Student: The target is a GRAM domain-containing protein from Thermoplasmata: MIELEKGERVMLEKSANLRGAHRKVPGTLTITNRKLHFIPFLSHRSVTVCMEDIAGVEFVNGLIKKMKVTTEDREYVFSIREAAHVVSLVKALIGSPQDL

The starting antibody Fv, numbered sequentially along each chain, is: VH: QVQLVQSGAEVKKPGASVKVSCKASGYTFAFAEISWVRQAPGQGIEWMGWILPNSTYANYAQKVQGRVTMTTDRSTSTAYMDLRSLRSDDTAVYYCARQDFDTPRRPLDSYFGYVWGQGTTVTVSS VL: DVVMTQSPLSLPVTLGQPASISCRSSQSLVYSSGYTFLNWFQQRPGQSPRRLIYKASNRDSGVPDRFSGSGSGTDFTLKISRVEAEDVGFYYCMQDMNASFTFGGGTKVEIK

Predicted structure:
Amino acid sequence: MIELEKGERVMLEKSANLRGAHRKVPGTLTITNRKLHFIPFLSHRSVTVCMEDIAGVEFVNGLIKKMKVTTEDREYVFSIREAAHVVSLVKALIGSPQDL
Amino acid sequence: QVQLVQSGAEVKKPGASVKVSCKASGYTFAFAEISWVRQAPGQGIEWMGWILPNSTYANYAQKVQGRVTMTTDRSTSTAYMDLRSLRSDDTAVYYCARQDFDTPRRPLDSYFGYVWGQGTTVTVSS
Amino acid sequence: DVVMTQSPLSLPVTLGQPASISCRSSQSLVYSSGYTFLNWFQQRPGQSPRRLIYKASNRDSGVPDRFSGSGSGTDFTLKISRVEAEDVGFYYCMQDMNASFTFGGGTKVEIK
């Protein structure tokens, strides 16, 4: 169950597949102005990635279009509808010093 | 002071398209989302969608999905709503509105809640 | 989409008296953290809407304290403790859960 802080809003909630060791893991991806949160349909393990911990986000073009989210110690690869647009959303939510 | 200034009134025929502009000033354009709503004569407010500036992602209301495209232009601080295949029941006043959001890297310093444009009347008649 | 139902549709009130507007959603607006995705907007005659209340009970900046919001789950109320002449207009509830927004049908407040 996702917890939201004061000032936190849901920006997107969609079905997605997260890349696992041997197969894709289907679940629900929720993106807020503060984090990405993935809840698998058939697992108790959720994944939370805070926006401040994201070192990079990129669109992966191919047969199946994906979003790759990179932190200091790992990568998360999501297959999601409109992946290029979702990447642009996450980039805007991360922000940059030059937007200030 | 935060301000949203919309393009002028439009008269269109069924089947045409309309593109309404919404120019923002008085804040950093990237720090707030732009929502579009409409209000038919004598009716309530209907949400059409939102877009985050500097993003190509937009979330559209189901009723207009497939007919609407929302975009932004950071260099002019302007948001656009393009509604295609117009019908007579698209006759309405169209408003843009902005709402602040924060991120961990851009904490809120000065926020003004929702600020609305003055509205753009679009009339669709045969 | 979440359906938002307001009552009454028309609310004539006497100056200085309280007013109460009800809003009901077709599904719960309370998220697991206790956040409630319910907003109230005011639209004065001839003007653009403005937000009065967010998260069911928090007044927006510059909103007088005679306005208060309450409720949870699917049932919400906007109250005006003492109606003033400037409060004439339409009031709308709005949900912003799951990044998909819907408005109630509106309540016309007028002085009798």

Where do they meet?

Tutor: Heavy-chain loops cover target Arg9, Met11, Arg34, the Glu52 region and the helix from His85 to Ile94. The first light-chain loop lies along target Met1 to Lys6. All structures and binding outcomes here are computed, not measured.

Student: Light-chain Tyr35 rests against target Glu5 and Lys6. Is Tyr35→Gln a gain or a loss?

Tutor: A predicted gain, so this variant becomes the parent sequence. Glutamine settles against target Leu4; a slimmer, polar side chain may suit this loop.

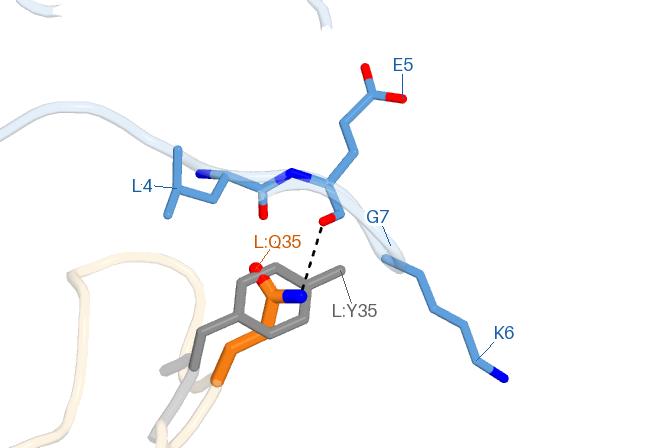
Light-chain Tyr35→Gln beside target Leu4 to Gly7, with the old side chain gray, the new orange and target residues blue. Only one of the repeated predictions is pictured each time, with dashes for its possible hydrogen bonds; some don't hold up in repeat predictions, and the text doesn't count them.

Student: Heavy-chain Trp50 touches target Met11. Does Trp50→Glu enhance affinity?

Tutor: No, predicted affinity is greatly diminished. No reliable pose emerges, but a charge is probably a poor substitute for a ring against methionine.

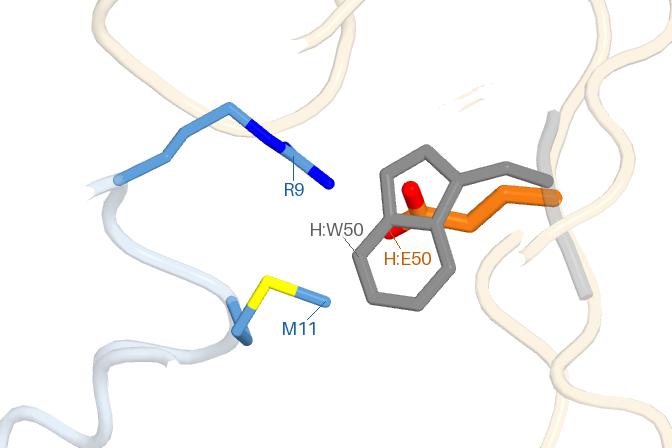
Heavy-chain Trp50→Glu, overlaid on the earlier pose, with target Arg9 and Met11.

Student: Light-chain Ala99 grazes target Val10, Met11 and Leu12. Does Ala99→Asp retain, exceed or fall short of the parent sequence's binding?

Tutor: It is predicted to fall far short. The pose is uncertain; these nonpolar neighbours plausibly disfavor a carboxylate.

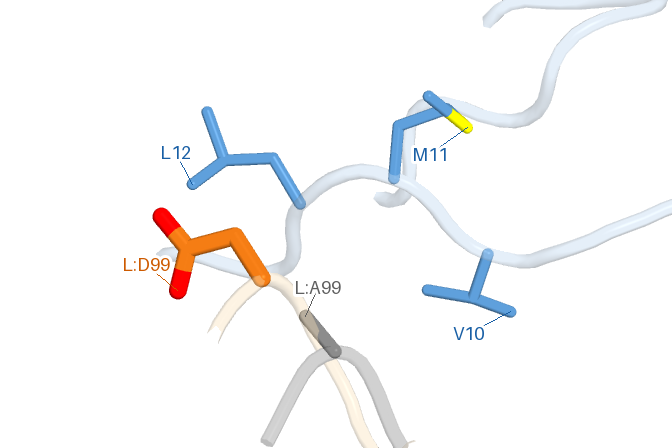
Light-chain Ala99→Asp with target Val10, Met11 and Leu12.

Student: Heavy-chain Tyr57 lies against target His85 and Leu89. Imagine Tyr57→Gln: how would affinity compare?

Tutor: Much lower, by prediction, with no dependable pose. The helix may need the ring's broad surface.

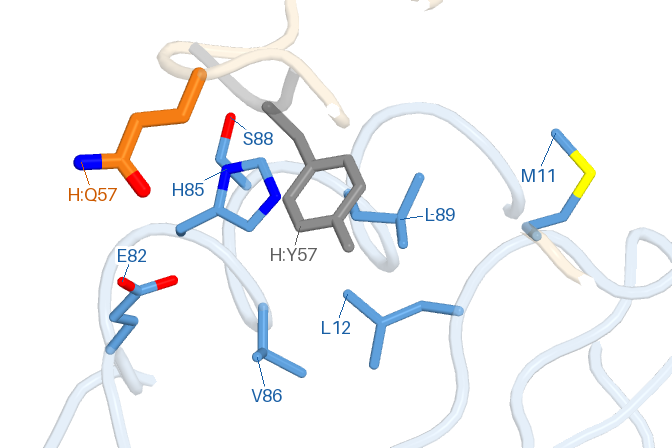
Heavy-chain Tyr57→Gln with target Leu12, His85 and Leu89.

Student: Heavy-chain Arg105 hydrogen-bonds to the target backbone at Ile54 and Ile94. Is Arg105→Leu likely to hurt?

Tutor: No, modelled binding stays about the same, and the parent sequence stands. Leucine only brushes target Ile94, suggesting those bonds add little overall.

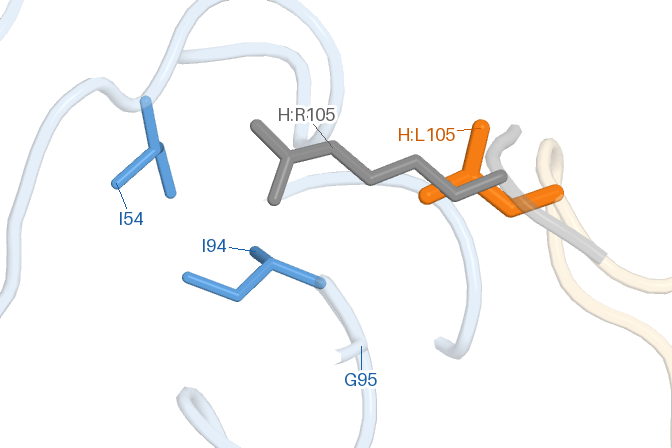
Heavy-chain Arg105→Leu with target Ile54, Ile94 and Gly95.

Student: Light-chain Gly34 has no stable target contact. Does Gly34→Asp gain or lose affinity?

Tutor: It gains predicted affinity and joins the parent sequence. Aspartate makes no stable contact either. Elsewhere, heavy-chain Thr103 gains a hydrogen bond to target Leu93's backbone, while heavy-chain Arg105 loses its bond to Ile94. The contacts leave the gain unexplained.

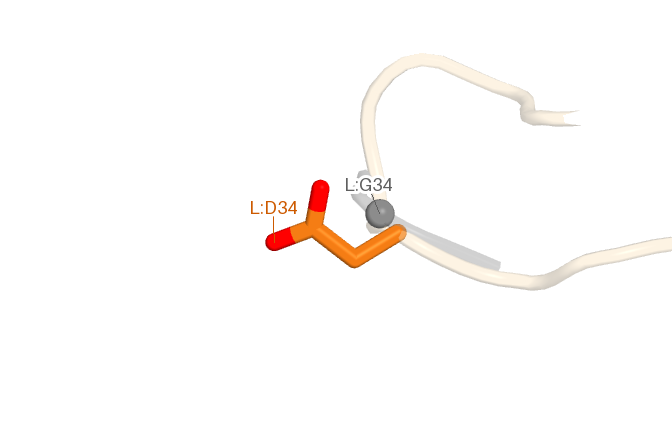
Light-chain Gly34→Asp, with no target residue close enough to draw.

Student: Heavy-chain Pro104 nestles against target Arg34, Met51 and Glu52. Is Pro104→Ser a gain or a loss?

Tutor: A predicted loss. Serine merely skims target Arg34; proline probably supplies both packing and loop stiffness.

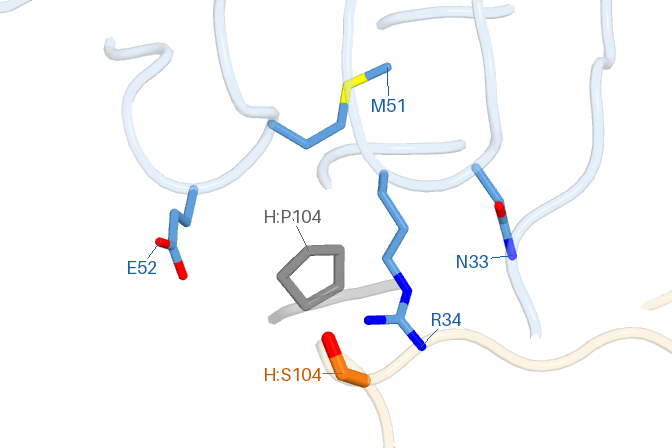
Heavy-chain Pro104→Ser with target Arg34, Met51 and Glu52.

Student: Heavy-chain Ser55 lightly touches target Ser88, Leu89 and Ala92. Does Ser55→Asn enhance affinity?

Tutor: No, computed affinity is diminished. Asparagine finds no lasting contact, and heavy-chain Thr56 loses hydrogen bonds to target His85 and Ser88. The swap may unseat this loop.

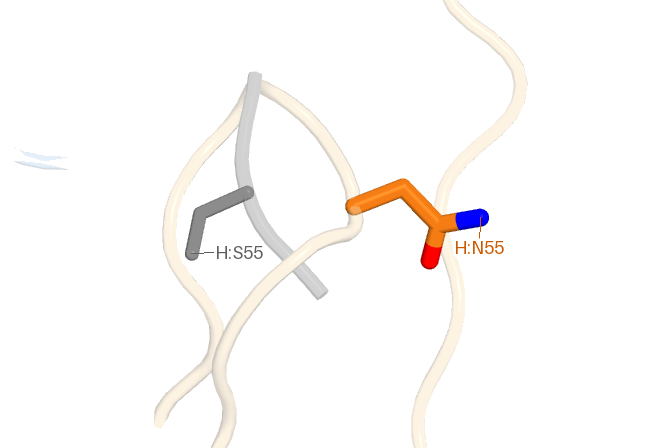
Heavy-chain Ser55→Asn, with the old binder overlaid on the new pose.

Student: Light-chain Tyr31 contacts target Met1, Ile2, Leu4 and Val10. Does Tyr31→Val retain, exceed or fall short of current binding?

Tutor: It retains predicted binding, but is not adopted. Valine keeps only target Leu4, so the ring's wider coverage seems dispensable.

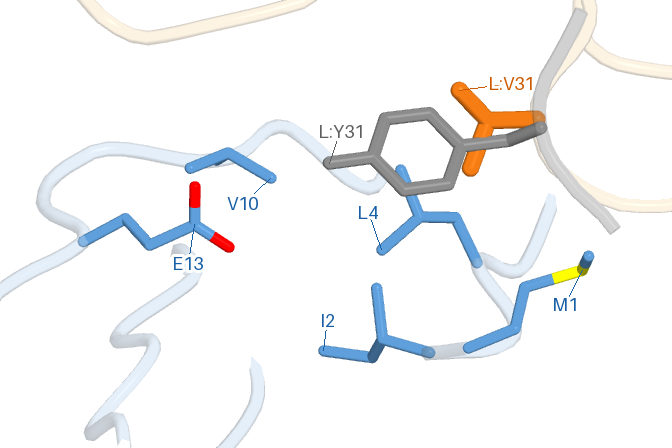
Light-chain Tyr31→Val with target Met1, Ile2, Leu4 and Val10.

Student: Light-chain Gln35 now hydrogen-bonds to the target backbone at Leu4 and Glu5. How would affinity compare with Gln35→Phe?

Tutor: It is expected to be far lower. Phenylalanine lies against target Leu4, Glu5 and Lys6 but cannot make those bonds, suggesting that polar pairing matters more than coverage here.

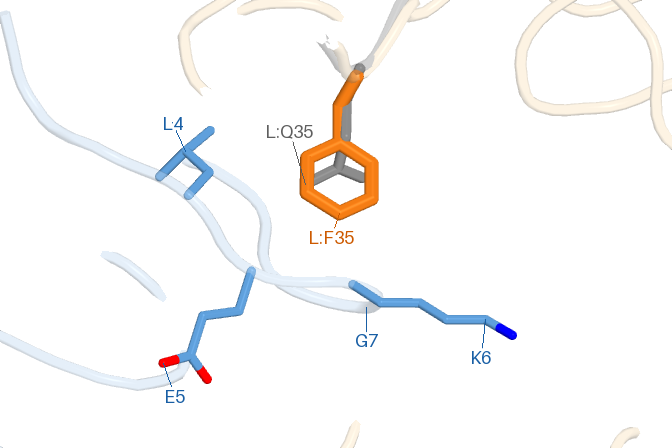
Light-chain Gln35→Phe with target Leu4 to Gly7.

Student: Light-chain Ser33 hydrogen-bonds to target Leu4's backbone. Is Ser33→Phe likely to hurt?

Tutor: Yes, it hurts predicted binding. The ring touches target Glu3, which apparently cannot repay the lost hydrogen bond.

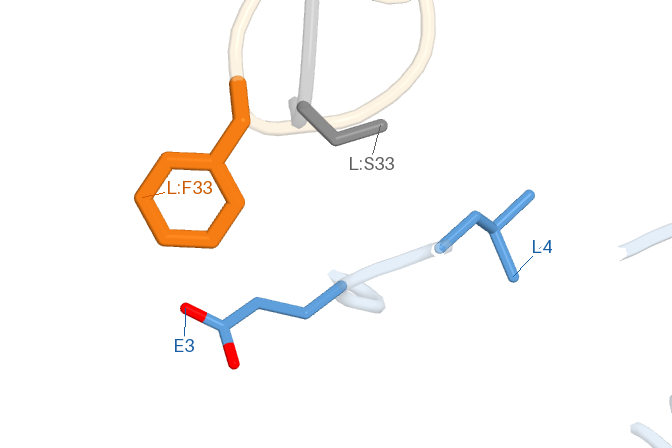
Light-chain Ser33→Phe with target Glu3 and Leu4.

Student: Light-chain Tyr31 still covers target Met1, Ile2, Leu4 and Val10. Does Tyr31→Arg gain or lose affinity?

Tutor: It gains modelled affinity and enters the parent sequence. Arginine keeps target Met1 and Leu4 and adds a salt bridge to Glu13. Its long stem probably preserves enough packing while delivering a complementary charge.

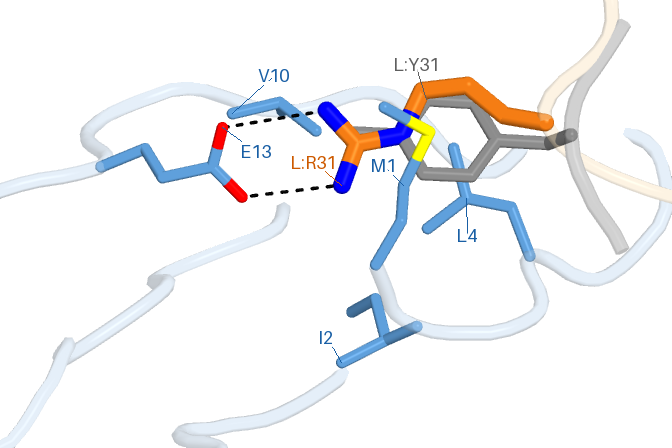
Light-chain Tyr31→Arg with target Met1, Leu4 and Glu13.

Student: Heavy-chain Glu33 forms a salt bridge with target Arg9. Is Glu33→Asp a gain or a loss?

Tutor: A computed loss. The bridge survives, but heavy-chain Leu52 leaves target Met11 and heavy-chain Ser55 loses a hydrogen bond to target Ser88. The shorter acid may pull the neighbouring loop out of place.

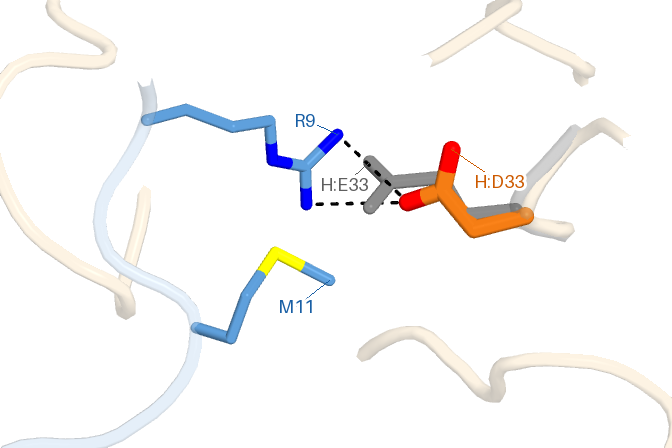
Heavy-chain Glu33→Asp with target Arg9 and Met11.

Student: Light-chain Phe37 leans on target Leu4. Does Phe37→Asp enhance affinity?

Tutor: No, predicted affinity drops sharply. Aspartate holds no steady contact, and light-chain Arg31 loses its bridge to target Glu13. The ring likely gives the leucine a nonpolar seat and supports the loop.

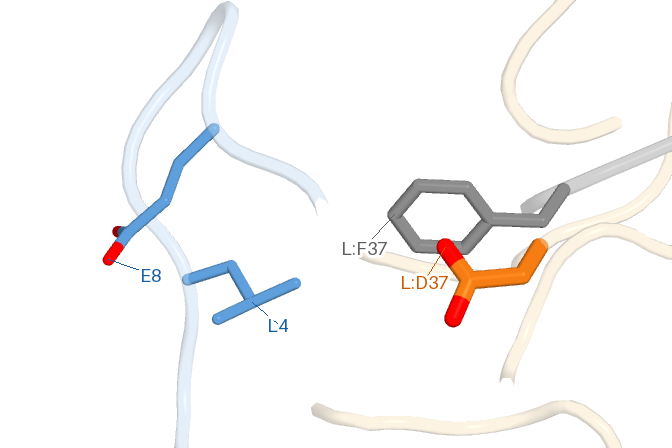
Light-chain Phe37→Asp with target Leu4 and Glu8.

Student: Light-chain Phe101 just reaches target Arg9. Does Phe101→Tyr retain, exceed or fall short of current binding?

Tutor: It retains modelled binding, leaving the parent sequence unchanged. Tyrosine has no persistent contact, and gains and losses elsewhere may cancel.

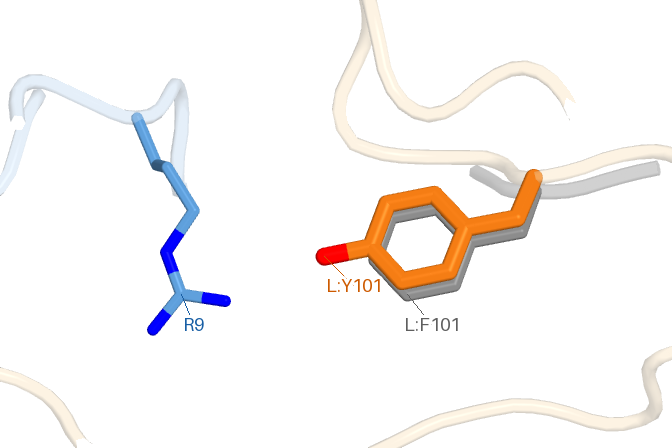
Light-chain Phe101→Tyr with target Arg9.

Student: Heavy-chain Ser55 now hydrogen-bonds to target Ser88. Imagine Ser55→Gly: how would affinity compare?

Tutor: Lower, by prediction. That bond disappears, as do bonds from heavy-chain Thr56 to target His85 and Ser88. With both larger and smaller replacements faring worse, serine's compact hydroxyl seems to position this loop.

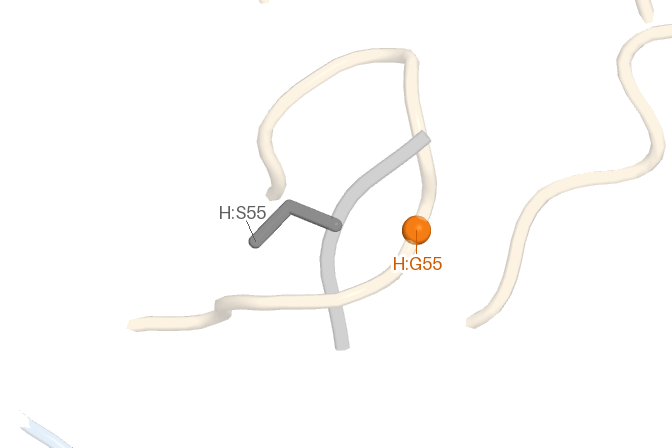
Heavy-chain Ser55→Gly, with the old binder overlaid on the new pose.

Student: Heavy-chain Pro104 still meets target Arg34, Met51 and Glu52. Is Pro104→Asp likely to hurt?

Tutor: Yes, it is expected to. Aspartate makes no stable contact, despite the chance of pairing with target Arg34, and the pose shifts. As with serine, losing proline's shape is the likely cost.

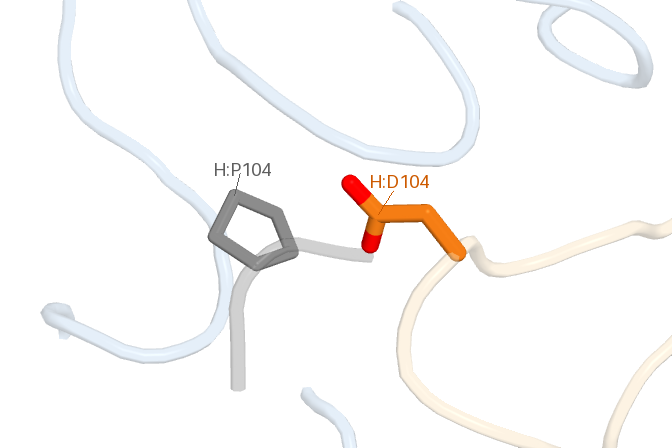
Heavy-chain Pro104→Asp, with the old binder overlaid on the new pose.

Student: Light-chain Ser32 brushes target Glu3 and Leu4. Does Ser32→Phe gain or lose affinity?

Tutor: It loses a great deal of predicted affinity. The ring reaches target Val10 and Thr32, but heavy-chain hydrogen bonds to target Ser88 and Arg34 are lost. Its bulk may disturb the wider interface.

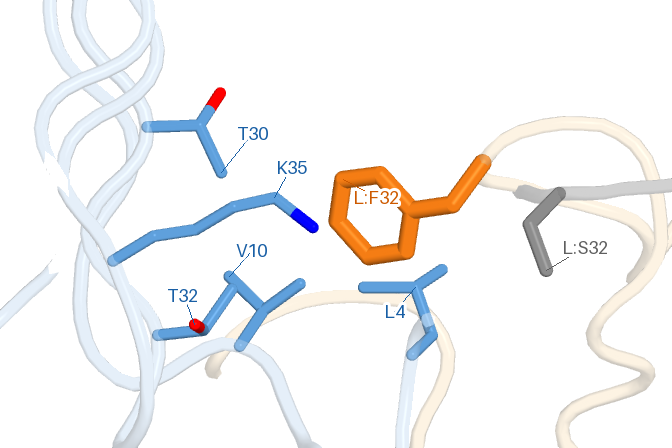
Light-chain Ser32→Phe with target Leu4, Val10 and Thr32, the old binder overlaid on the new pose.

Student: Which design comes out best overall?

Tutor: The one carrying light-chain Tyr35→Gln, Gly34→Asp and Tyr31→Arg. It is predicted to bind far better than the start, with moderate confidence in its interface. Its sequence is: VH: QVQLVQSGAEVKKPGASVKVSCKASGYTFAFAEISWVRQAPGQGIEWMGWILPNSTYANYAQKVQGRVTMTTDRSTSTAYMDLRSLRSDDTAVYYCARQDFDTPRRPLDSYFGYVWGQGTTVTVSS VL: DVVMTQSPLSLPVTLGQPASISCRSSQSLVRSSDQTFLNWFQQRPGQSPRRLIYKASNRDSGVPDRFSGSGSGTDFTLKISRVEAEDVGFYYCMQDMNASFTFGGGTKVEIK

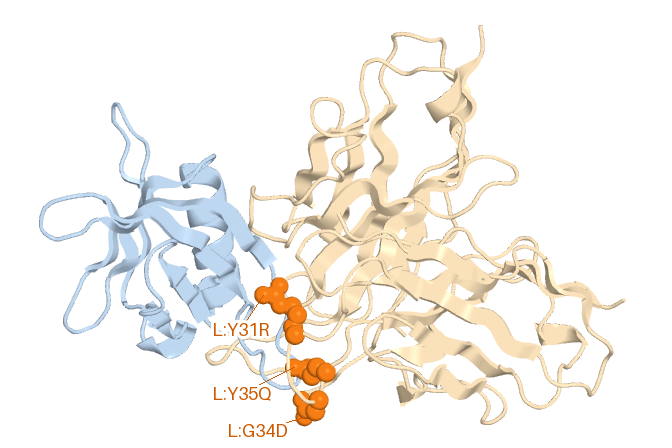
The final complex, with the target pale blue, the binder pale orange and the changed side chains as orange spheres.

Student: What does this target want from a binder?

Tutor: On the light chain, the predictions favor Arg31 for target Glu13, Gln35 and Ser33 for the target's N-terminal backbone, and Phe37 against target Leu4. Light-chain Asp34 helps for unclear reasons.

On the heavy chain, they favor aromatic Trp50 against target Met11 and Tyr57 against the helix, Ser55's small hydroxyl, rigid Pro104, and Glu33's full reach toward target Arg9. Heavy-chain Arg105 and light-chain Phe101 each tolerate the one swap tried.

They disfavor acids replacing the nonpolar residues at heavy-chain 50 and light-chain 37 and 99, and phenylalanine at light-chain 32, 33 or 35, where new packing comes with weaker predicted binding.